The starting design is a helical minibinder of 63 residues, modelled against the bacterial tRNA-modifying protein YgfZ. All structures and binding effects described here are predicted by computation, and none has been measured.

Target sequence: MTLATTLPDWDFLHTSPDLLVANLTHLGLIEITGEQGKTFIHGQVTTDIMSLQDDQWRWGAHCDAKGKMLSSFRTFSIAEQLFALLPASVLPLSLAQWQKYAVFSKAELIDVTADKIILGLAGKNAAAFIAQQFGDITAELTTVADTIILKDGERFIVITEAVKAHELVAASEQALQEAATWQALEIKSGYANIDANHSGEFVPQMCNVQAVNGISFEKGCYMGQETIARMKYRGGNKRALYILTGTTSETVSSENQIEIADEDGFRRAGKVIESVQHEGKVLLTAVLANDTENDAKLRIKEDETSELSVIALPYSLED

Starting binder sequence: MRERLSQDEMIDIADEFMIDQLYNGEYSDDREKQERNFRKFLKKNGIDVSDSEMEFMLDYIQR

Modelled complex:
Amino acid sequence: MTLATTLPDWDFLHTSPDLLVANLTHLGLIEITGEQGKTFIHGQVTTDIMSLQDDQWRWGAHCDAKGKMLSSFRTFSIAEQLFALLPASVLPLSLAQWQKYAVFSKAELIDVTADKIILGLAGKNAAAFIAQQFGDITAELTTVADTIILKDGERFIVITEAVKAHELVAASEQALQEAATWQALEIKSGYANIDANHSGEFVPQMCNVQAVNGISFEKGCYMGQETIARMKYRGGNKRALYILTGTTSETVSSENQIEIADEDGFRRAGKVIESVQHEGKVLLTAVLANDTENDAKLRIKEDETSELSVIALPYSLED
Amino acid sequence: MRERLSQDEMIDIADEFMIDQLYNGEYSDDREKQERNFRKFLKKNGIDVSDSEMEFMLDYIQR
Repeated sequence: MTLATTLPDWDFLHTSPDLLVANLTHLGLIEITGEQGKTFIHGQVTTDIMSLQDDQWRWGAHCDAKGKMLSSFRTFSIAEQLFALLPASVLPLSLAQWQKYAVFSKAELIDVTADKIILGLAGKNAAAFIAQQFGDITAELTTVADTIILKDGERFIVITEAVKAHELVAASEQALQEAATWQALEIKSGYANIDANHSGEFVPQMCNVQAVNGISFEKGCYMGQETIARMKYRGGNKRALYILTGTTSETVSSENQIEIADEDGFRRAGKVIESVQHEGKVLLTAVLANDTENDAKLRIKEDETSELSVIALPYSLED
Repeated sequence: MRERLSQDEMIDIADEFMIDQLYNGEYSDDREKQERNFRKFLKKNGIDVSDSEMEFMLDYIQR
């Protein structure tokens, strides 16, 4: 049942093949069922679950009572079931908290990751390959037999059974890539994929969750709403998610910190959220002070020889 | 003699203060009120700081 993966032959930070197929082993899937499953999750998360359409997915955040984000996730609904797709490292944390608060709800929350293979497809031929296998896919969420297809611009997440996944990889005629090749695309999208190292640390707006439509400011009450609403209407947020690129000679992870150059040397600027690296090059997201200049000179604190610079977000933080 | 707070520790304390202010509905952009609230926060949490550590964290909070 295990798909073999390989390291990429190309510089996946700066180029991509015509068709990329990656094994997204860093992600997990929670299934929410039961008469009150959607209503329960609607009161637990930042996004509007009750208005989800059957052809879309949305970003959302699962927060504690103080509004600190335990996890961020893609969510979608198929028939009467709800799903959350999120980093595997935080899945147990979110699942345990949801189950704890669901005691009197007719809702069941189950980690179904072991039953699925999660593939990422990208590149200029990804849409054509998907169309060959499943028919034209234009909606954000499509289900074909037991296969779930999420469309995110020109790239796709395919969630299916192991037999079908093996068939897809074989049909692609591509070497199955490791998750890092997909994570580079997530970082370039400016997505905050929070892992266990940062669970419970940031309010969603510190990670730009509002900018990817992951927060409803018009829905009813949910866990952590007071902090999140006050941050929108009263201000006080000093943080944002930045995309950084550059060089490093050390292994970089979400445990690393970012420094910024000033007149007297380097000072703490923030924390790495997600990173990928290839042959001395690095691409990462980091939470930094939201007044960090586009021309700031940055480095990884743990590698004083590293050099990082800001690259533009693919969305606006205004409005 | 207590140990000095590292720069990392000071930034973490300041970040936690700002989240606490938003959670409790006490956030203010008035510098004098922020300083009073931050001193209350430090006392409530039993955090002793030097004058230079206080200056660093207030500067961070008020950027």

Helix 1 supplies most of the interface. Its acidic residues Asp8, Asp12, Asp15 and Glu16 form salt bridges with arginines and lysines of the target. Farther along, binder Ile19 lies against target Lys68, Val203 and Met206, and binder Leu22 against target Arg230 and Met231. From helix 3, binder Tyr60 hydrogen-bonds to target Arg239. Each candidate below carries one binder mutation and is compared with the running best, initially this design.

The first candidate, Asp8→Arg in helix 1, is predicted to be very harmful. The aspartate forms salt bridges with target Arg268 and Lys301, whereas the arginine variant cannot be placed reliably on the target. A likely cause is repulsion between the new positive charge and these basic neighbours. The starting design is retained.

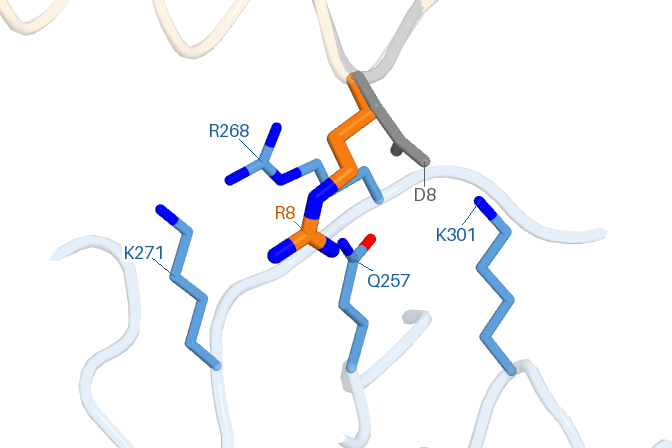
Asp8→Arg is overlaid on the earlier pose, with the old side chain in gray, the new one in orange, and target Gln257, Arg268, Lys271 and Lys301 in blue. Throughout, dashed lines are the polar contacts of just the one model drawn; only those that persist from model to model count as bonds in the text.

With Asp8→Leu at the same position, computed binding goes up. Leucine gives up the salt bridges and nestles among target Gln257, Arg268, Gly270 and Lys271. Arginine and lysine have long hydrocarbon stems, so this basic patch may reward nonpolar packing more than charge pairing. Other contacts shift too: binder Gln7 hydrogen-bonds to target Arg267, binder Ile11 and Asp12 trade target Arg268 for Arg239, and binder Tyr60 loses its hydrogen bond. Leu8 is carried forward.

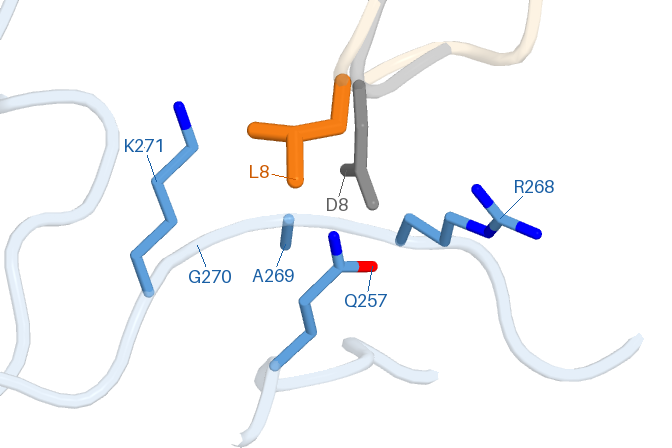
Asp8→Leu is shown near target Gln257, Arg268, Gly270 and Lys271, with the old binder overlaid on the new pose.

Tyr60→Gln, in helix 3, sends computed binding sharply down. In the running best, the tyrosine rests against target Lys238; with glutamine, no dependable binding arrangement emerges. The ring probably offers the lysine stem a broad surface that a flexible amide cannot supply. Tyr60 stays.

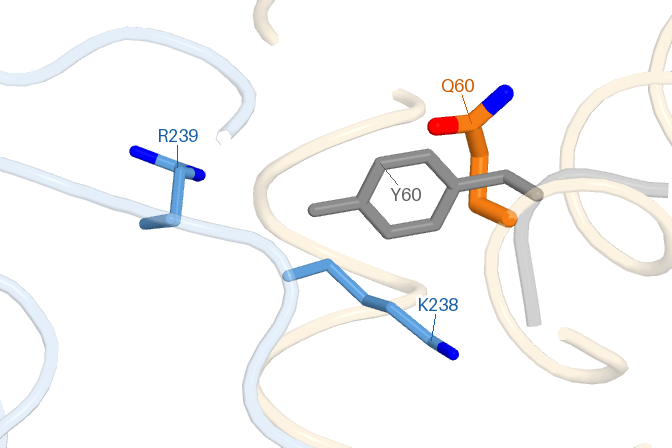
Tyr60→Gln is superimposed on the earlier pose beside target Lys238 and Arg239.

Back in helix 1, Asp12→Gln is predicted to be strongly harmful. The aspartate pairs with target Arg239 and Lys271, while the neutral glutamine only grazes target Glu201 and Lys271. Binder Leu8 also loses contact with target Gly270. This suggests that position 12 needs a negative charge, and the mutation is dropped.

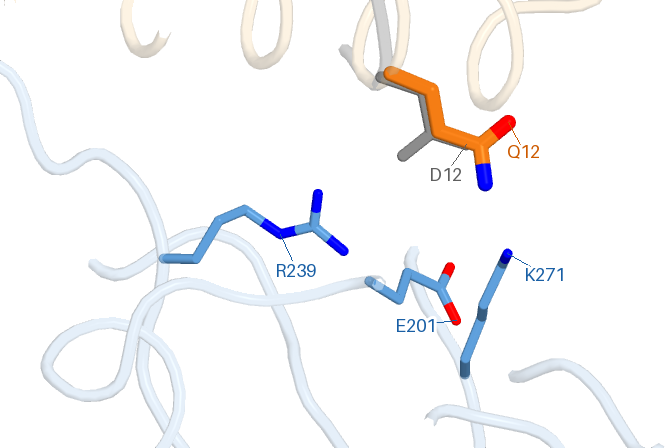
Asp12→Gln is shown with target Glu201, Arg239 and Lys271.

Computed binding falls steeply with Leu22→Thr, near the far end of helix 1. Leucine lies against target Thr227, Arg230 and Met231. Threonine touches target Glu226 and Thr227 and hydrogen-bonds to Arg230, but no longer reaches Met231. Contacts appear elsewhere, including a salt bridge from binder Glu9 to target Arg268, while binder Leu8 and Ile11 lose packing. A short polar side chain seems a poor substitute for leucine's nonpolar reach, and Leu22 is kept.

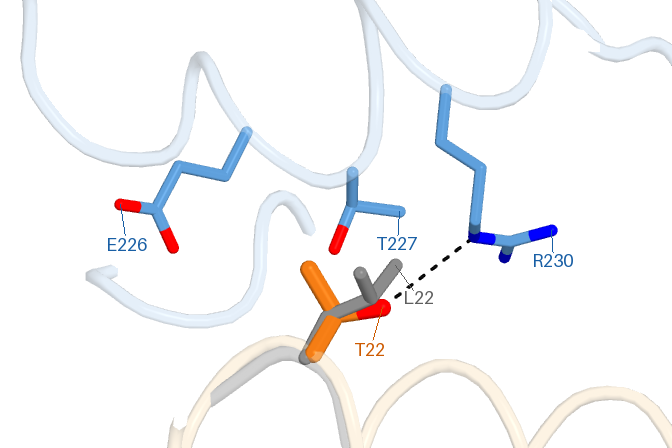
Leu22→Thr appears beside target Glu226, Thr227 and Arg230, with the old binder superimposed on the new pose.

The candidate Tyr60→Lys is predicted to be highly harmful. The ring that leans on target Lys238 is gone, and the binder's placement becomes uncertain. Repulsion between the lysines could contribute, but neutral glutamine also fares badly, so loss of the ring is the simpler shared explanation. The running best stands.

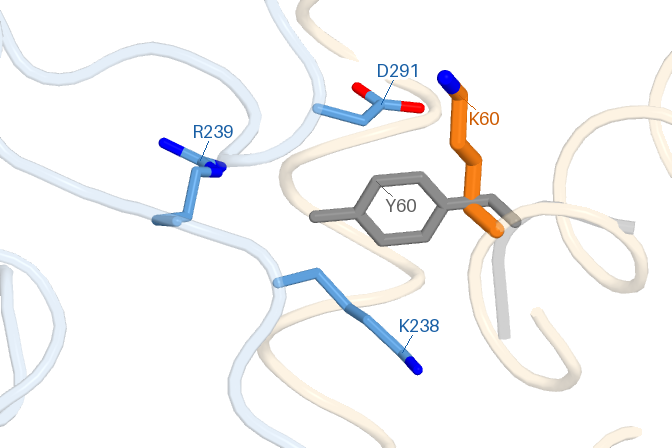
Tyr60→Lys is overlaid on the earlier pose near target Lys238, Arg239 and Asp291.

Leu8→Val brings computed binding down by a wide margin. Where leucine spans target Gln257, Arg268, Gly270 and Lys271, valine reaches only Arg268, and binder Ile11 comes away from target Arg239. Nonpolar character alone is apparently insufficient: valine is shorter and branches closer to the backbone. Leu8 remains.

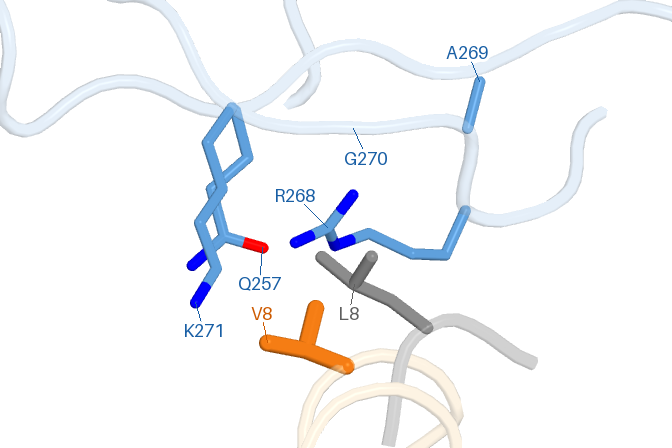
Leu8→Val is shown among target Gln257, Arg268, Gly270 and Lys271.

One helical turn along, Ile11→Trp is predicted to be harmful. Tryptophan preserves isoleucine's contact with target Arg239 and adds one with target Ala269, so the contacts do not explain the decline. The bulky ring may be awkward to accommodate, and it is not adopted.

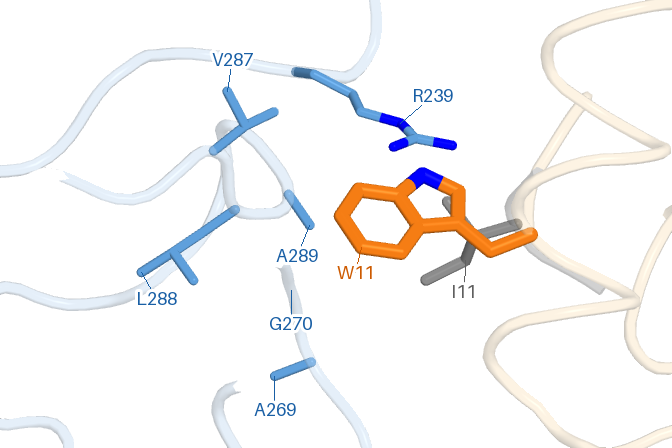
Ile11→Trp is drawn with nearby target residues, including Arg239, Ala269, Val287 and Ala289.

Asp12→Glu moves computed binding up. The longer acid keeps the salt bridge to target Lys271, loses the one to target Arg239 and comes near the like charge of target Glu201. Elsewhere, binder Ser6 gains a hydrogen bond to target Arg268, and binder Leu8 leaves target Gln257. These mixed changes do not clearly explain the gain, although extra reach may improve the pairing with the lysine. Since the similarly sized glutamine does poorly, charge appears to be the essential feature. Glu12 joins the running best.

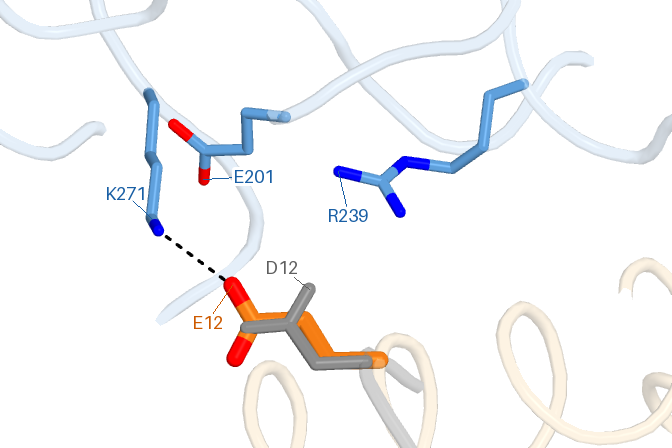
Asp12→Glu is seen alongside target Glu201, Arg239 and Lys271.

Leu22→Ala is predicted to be very harmful. Alanine still touches target Thr227 and Arg230, but loses both the Met231 contact and the backbone hydrogen bond to Arg230. Binder residues 6 to 8 also lose interactions with target Arg267 and Arg268, and additions such as a salt bridge from binder Asp20 to target Lys66 do not compensate. As with threonine, the side chain is probably too short to seat the helix in the same way. Leucine is retained.

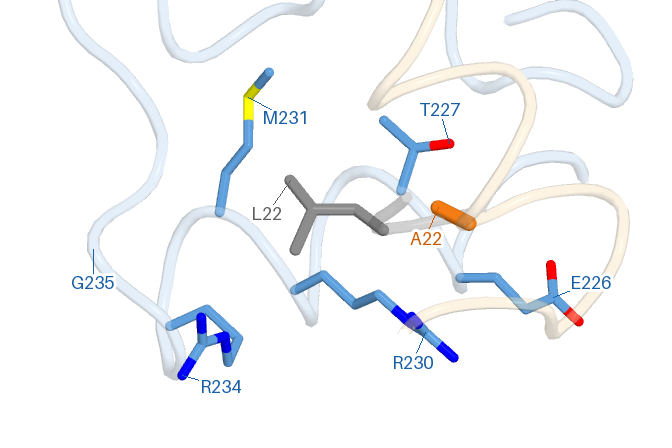
Leu22→Ala is shown with target residues including Thr227, Arg230, Met231 and Arg234.

In helix 2, Phe41→Tyr is predicted to be helpful. Neither residue makes a lasting contact with the target, so the interface offers no explanation. The added hydroxyl might influence the binder's own fold, though that is conjecture. Tyr41 is carried forward with Leu8 and Glu12.

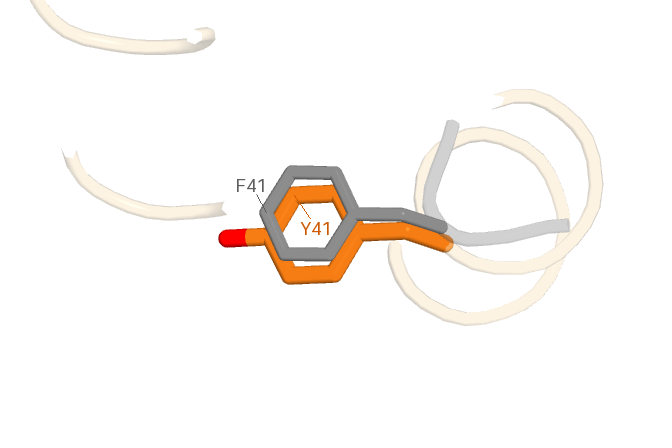
Phe41→Tyr is shown with no target residue near enough to be drawn.

Computed binding goes up with Ser6→Asp, in the loop before helix 1. In the running best, the serine now only brushes target Arg268, whereas aspartate forms a salt bridge with it. The gain plausibly comes from giving this arginine an acidic partner while binder Leu8 continues to lie against it. Asp6 enters the running best.

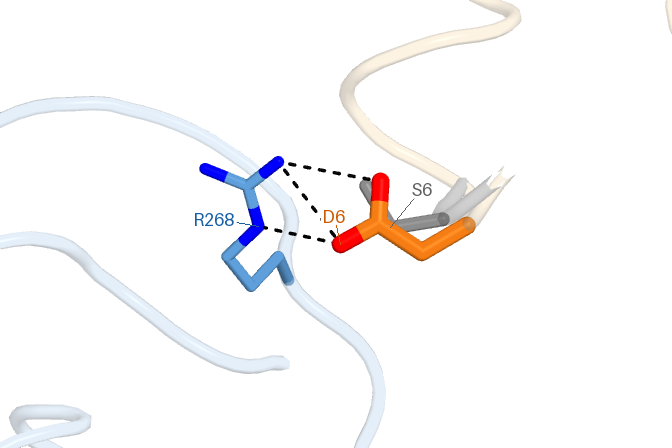
Ser6→Asp is pictured next to target Arg268.

Asp15→Asn, in the middle of helix 1, is predicted to be severely harmful. The aspartate sits against target Met206 and Arg239 and forms a salt bridge with the latter; the asparagine variant has no well-defined position on the target. Because asparagine is nearly the same size and shape, the missing charge is the likely cause. Asp15 stays.

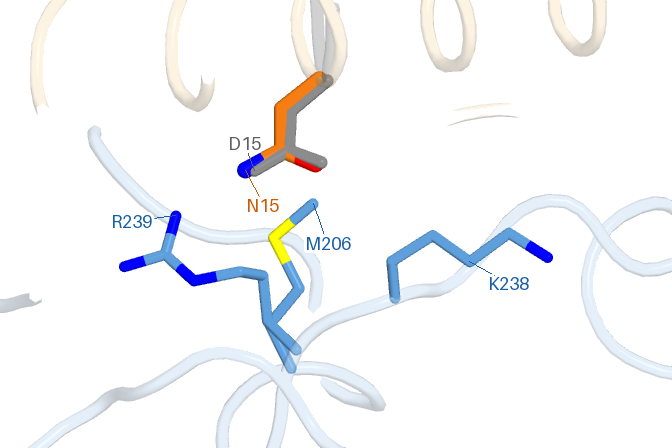
Asp15→Asn is placed on the earlier pose beside target Met206, Lys238 and Arg239.

The next candidate, Ile19→Val in helix 1, is predicted to be harmless, leaving computed binding about level. Valine maintains the packing against target Lys68 and Val203 but loses target Met206, which suggests that this particular contact adds little. With no clear gain, the running best keeps Ile19.

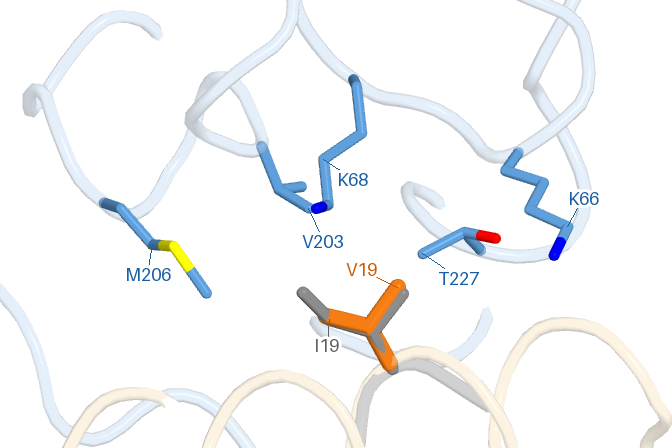
Ile19→Val is shown amid target Lys66, Lys68, Val203, Met206 and Thr227.

With Leu8→Ala, computed binding goes far down. Alanine touches only target Arg268, losing the packing against Gly270 and Lys271 and the hydrogen bond between the binder backbone and that of Arg268. Binder Ile11, Asp15 and Tyr27 also lose contacts, although binder Tyr23 gains one with target Ala65. Together with the valine result, this implies that leucine's length helps anchor the helix. The mutation is discarded.

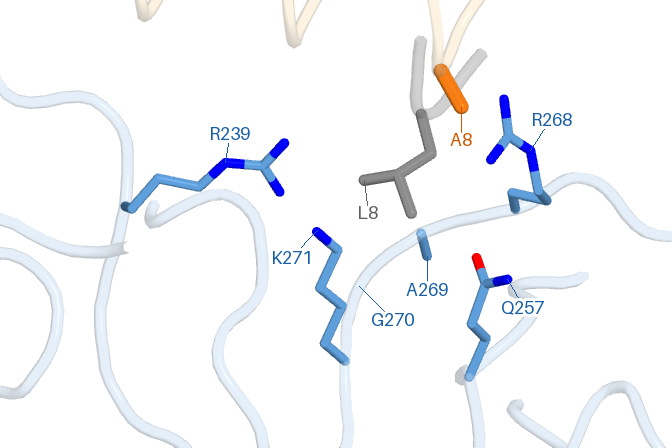
Leu8→Ala appears with target residues including Gln257, Arg268, Gly270 and Lys271.

Asp6→Ala is predicted to be strongly harmful. The salt bridge to target Arg268 gives way to a glancing contact. Farther off, binder Tyr27 loses its hydrogen bond to the backbone of target Gly236, and binder Arg63 its packing against target Asp291. Aspartate outperforms both serine and alanine, which supports a role for its charge, and it is kept.

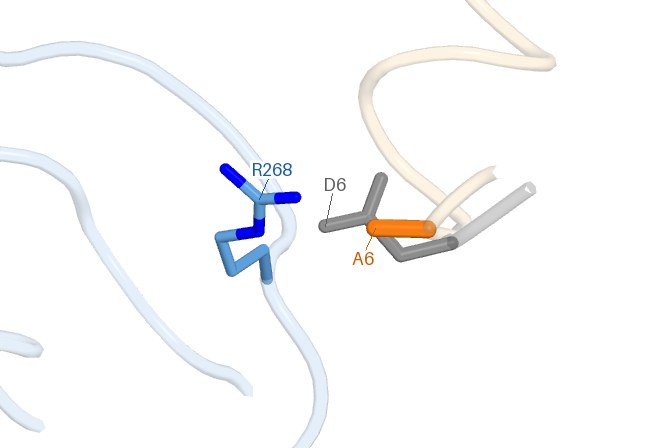
Asp6→Ala is shown beside target Arg268.

Asp15→Ala drives computed binding sharply down. Alanine removes the carboxylate that pairs with target Arg239, along with some of the bulk that meets target Met206, and the complex can no longer be modelled with confidence. Asparagine preserves the bulk and also does badly, so both results point to the salt bridge. Asp15 is retained.

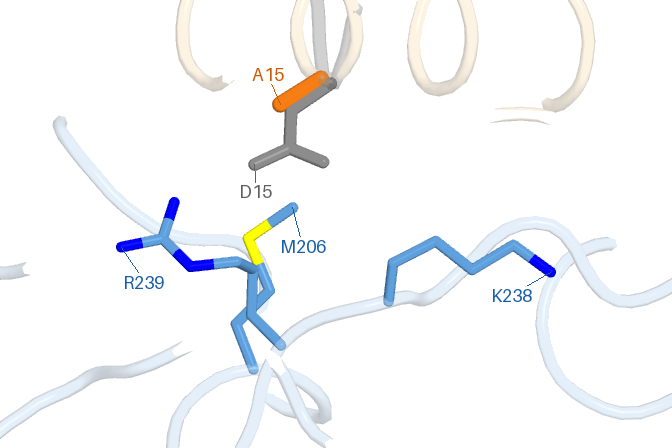
Asp15→Ala is overlaid on the earlier pose near target Met206, Lys238 and Arg239.

The best design overall combines Ser6→Asp, Asp8→Leu, Asp12→Glu and Phe41→Tyr. Its computed binding is far better than that of the starting design, and its interface is predicted with confidence.

Final binder sequence: MRERLDQLEMIEIADEFMIDQLYNGEYSDDREKQERNFRKYLKKNGIDVSDSEMEFMLDYIQR

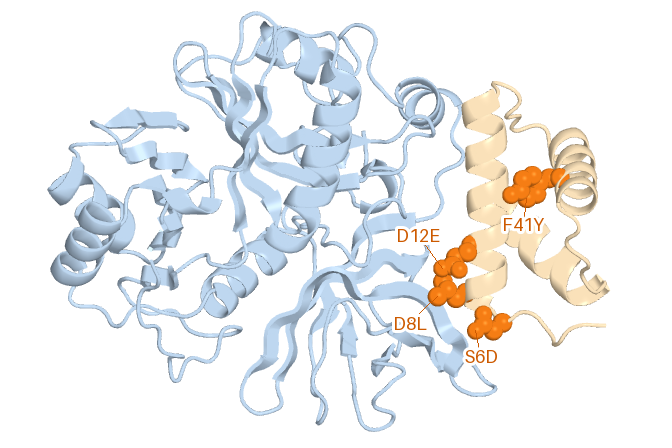
The whole final complex is shown with the target in pale blue, the binder in pale orange and the side chains that differ from the start as orange spheres.

Against this largely basic surface of YgfZ, the predictions favor a helix that combines well-placed acids with nonpolar anchors. The acids belong at binder position 6, just ahead of the helix, and at positions 12 and 15, facing target Arg268, Lys271 and Arg239 respectively. Glutamate is preferred to aspartate at 12. Leucine is favored at binder position 8, against target Arg268, Gly270 and Lys271, and at position 22, where it reaches target Met231. Tyrosine is the best residue tried at binder position 60, beside target Lys238, and at position 41, away from the interface. Binder position 19 accepts either isoleucine or valine.

The predictions argue against neutralizing the binder's acids at 6, 12 or 15, shortening the leucines at 8 or 22, placing arginine at 8 or tryptophan at 11, and exchanging the ring at 60 for a flexible polar side chain.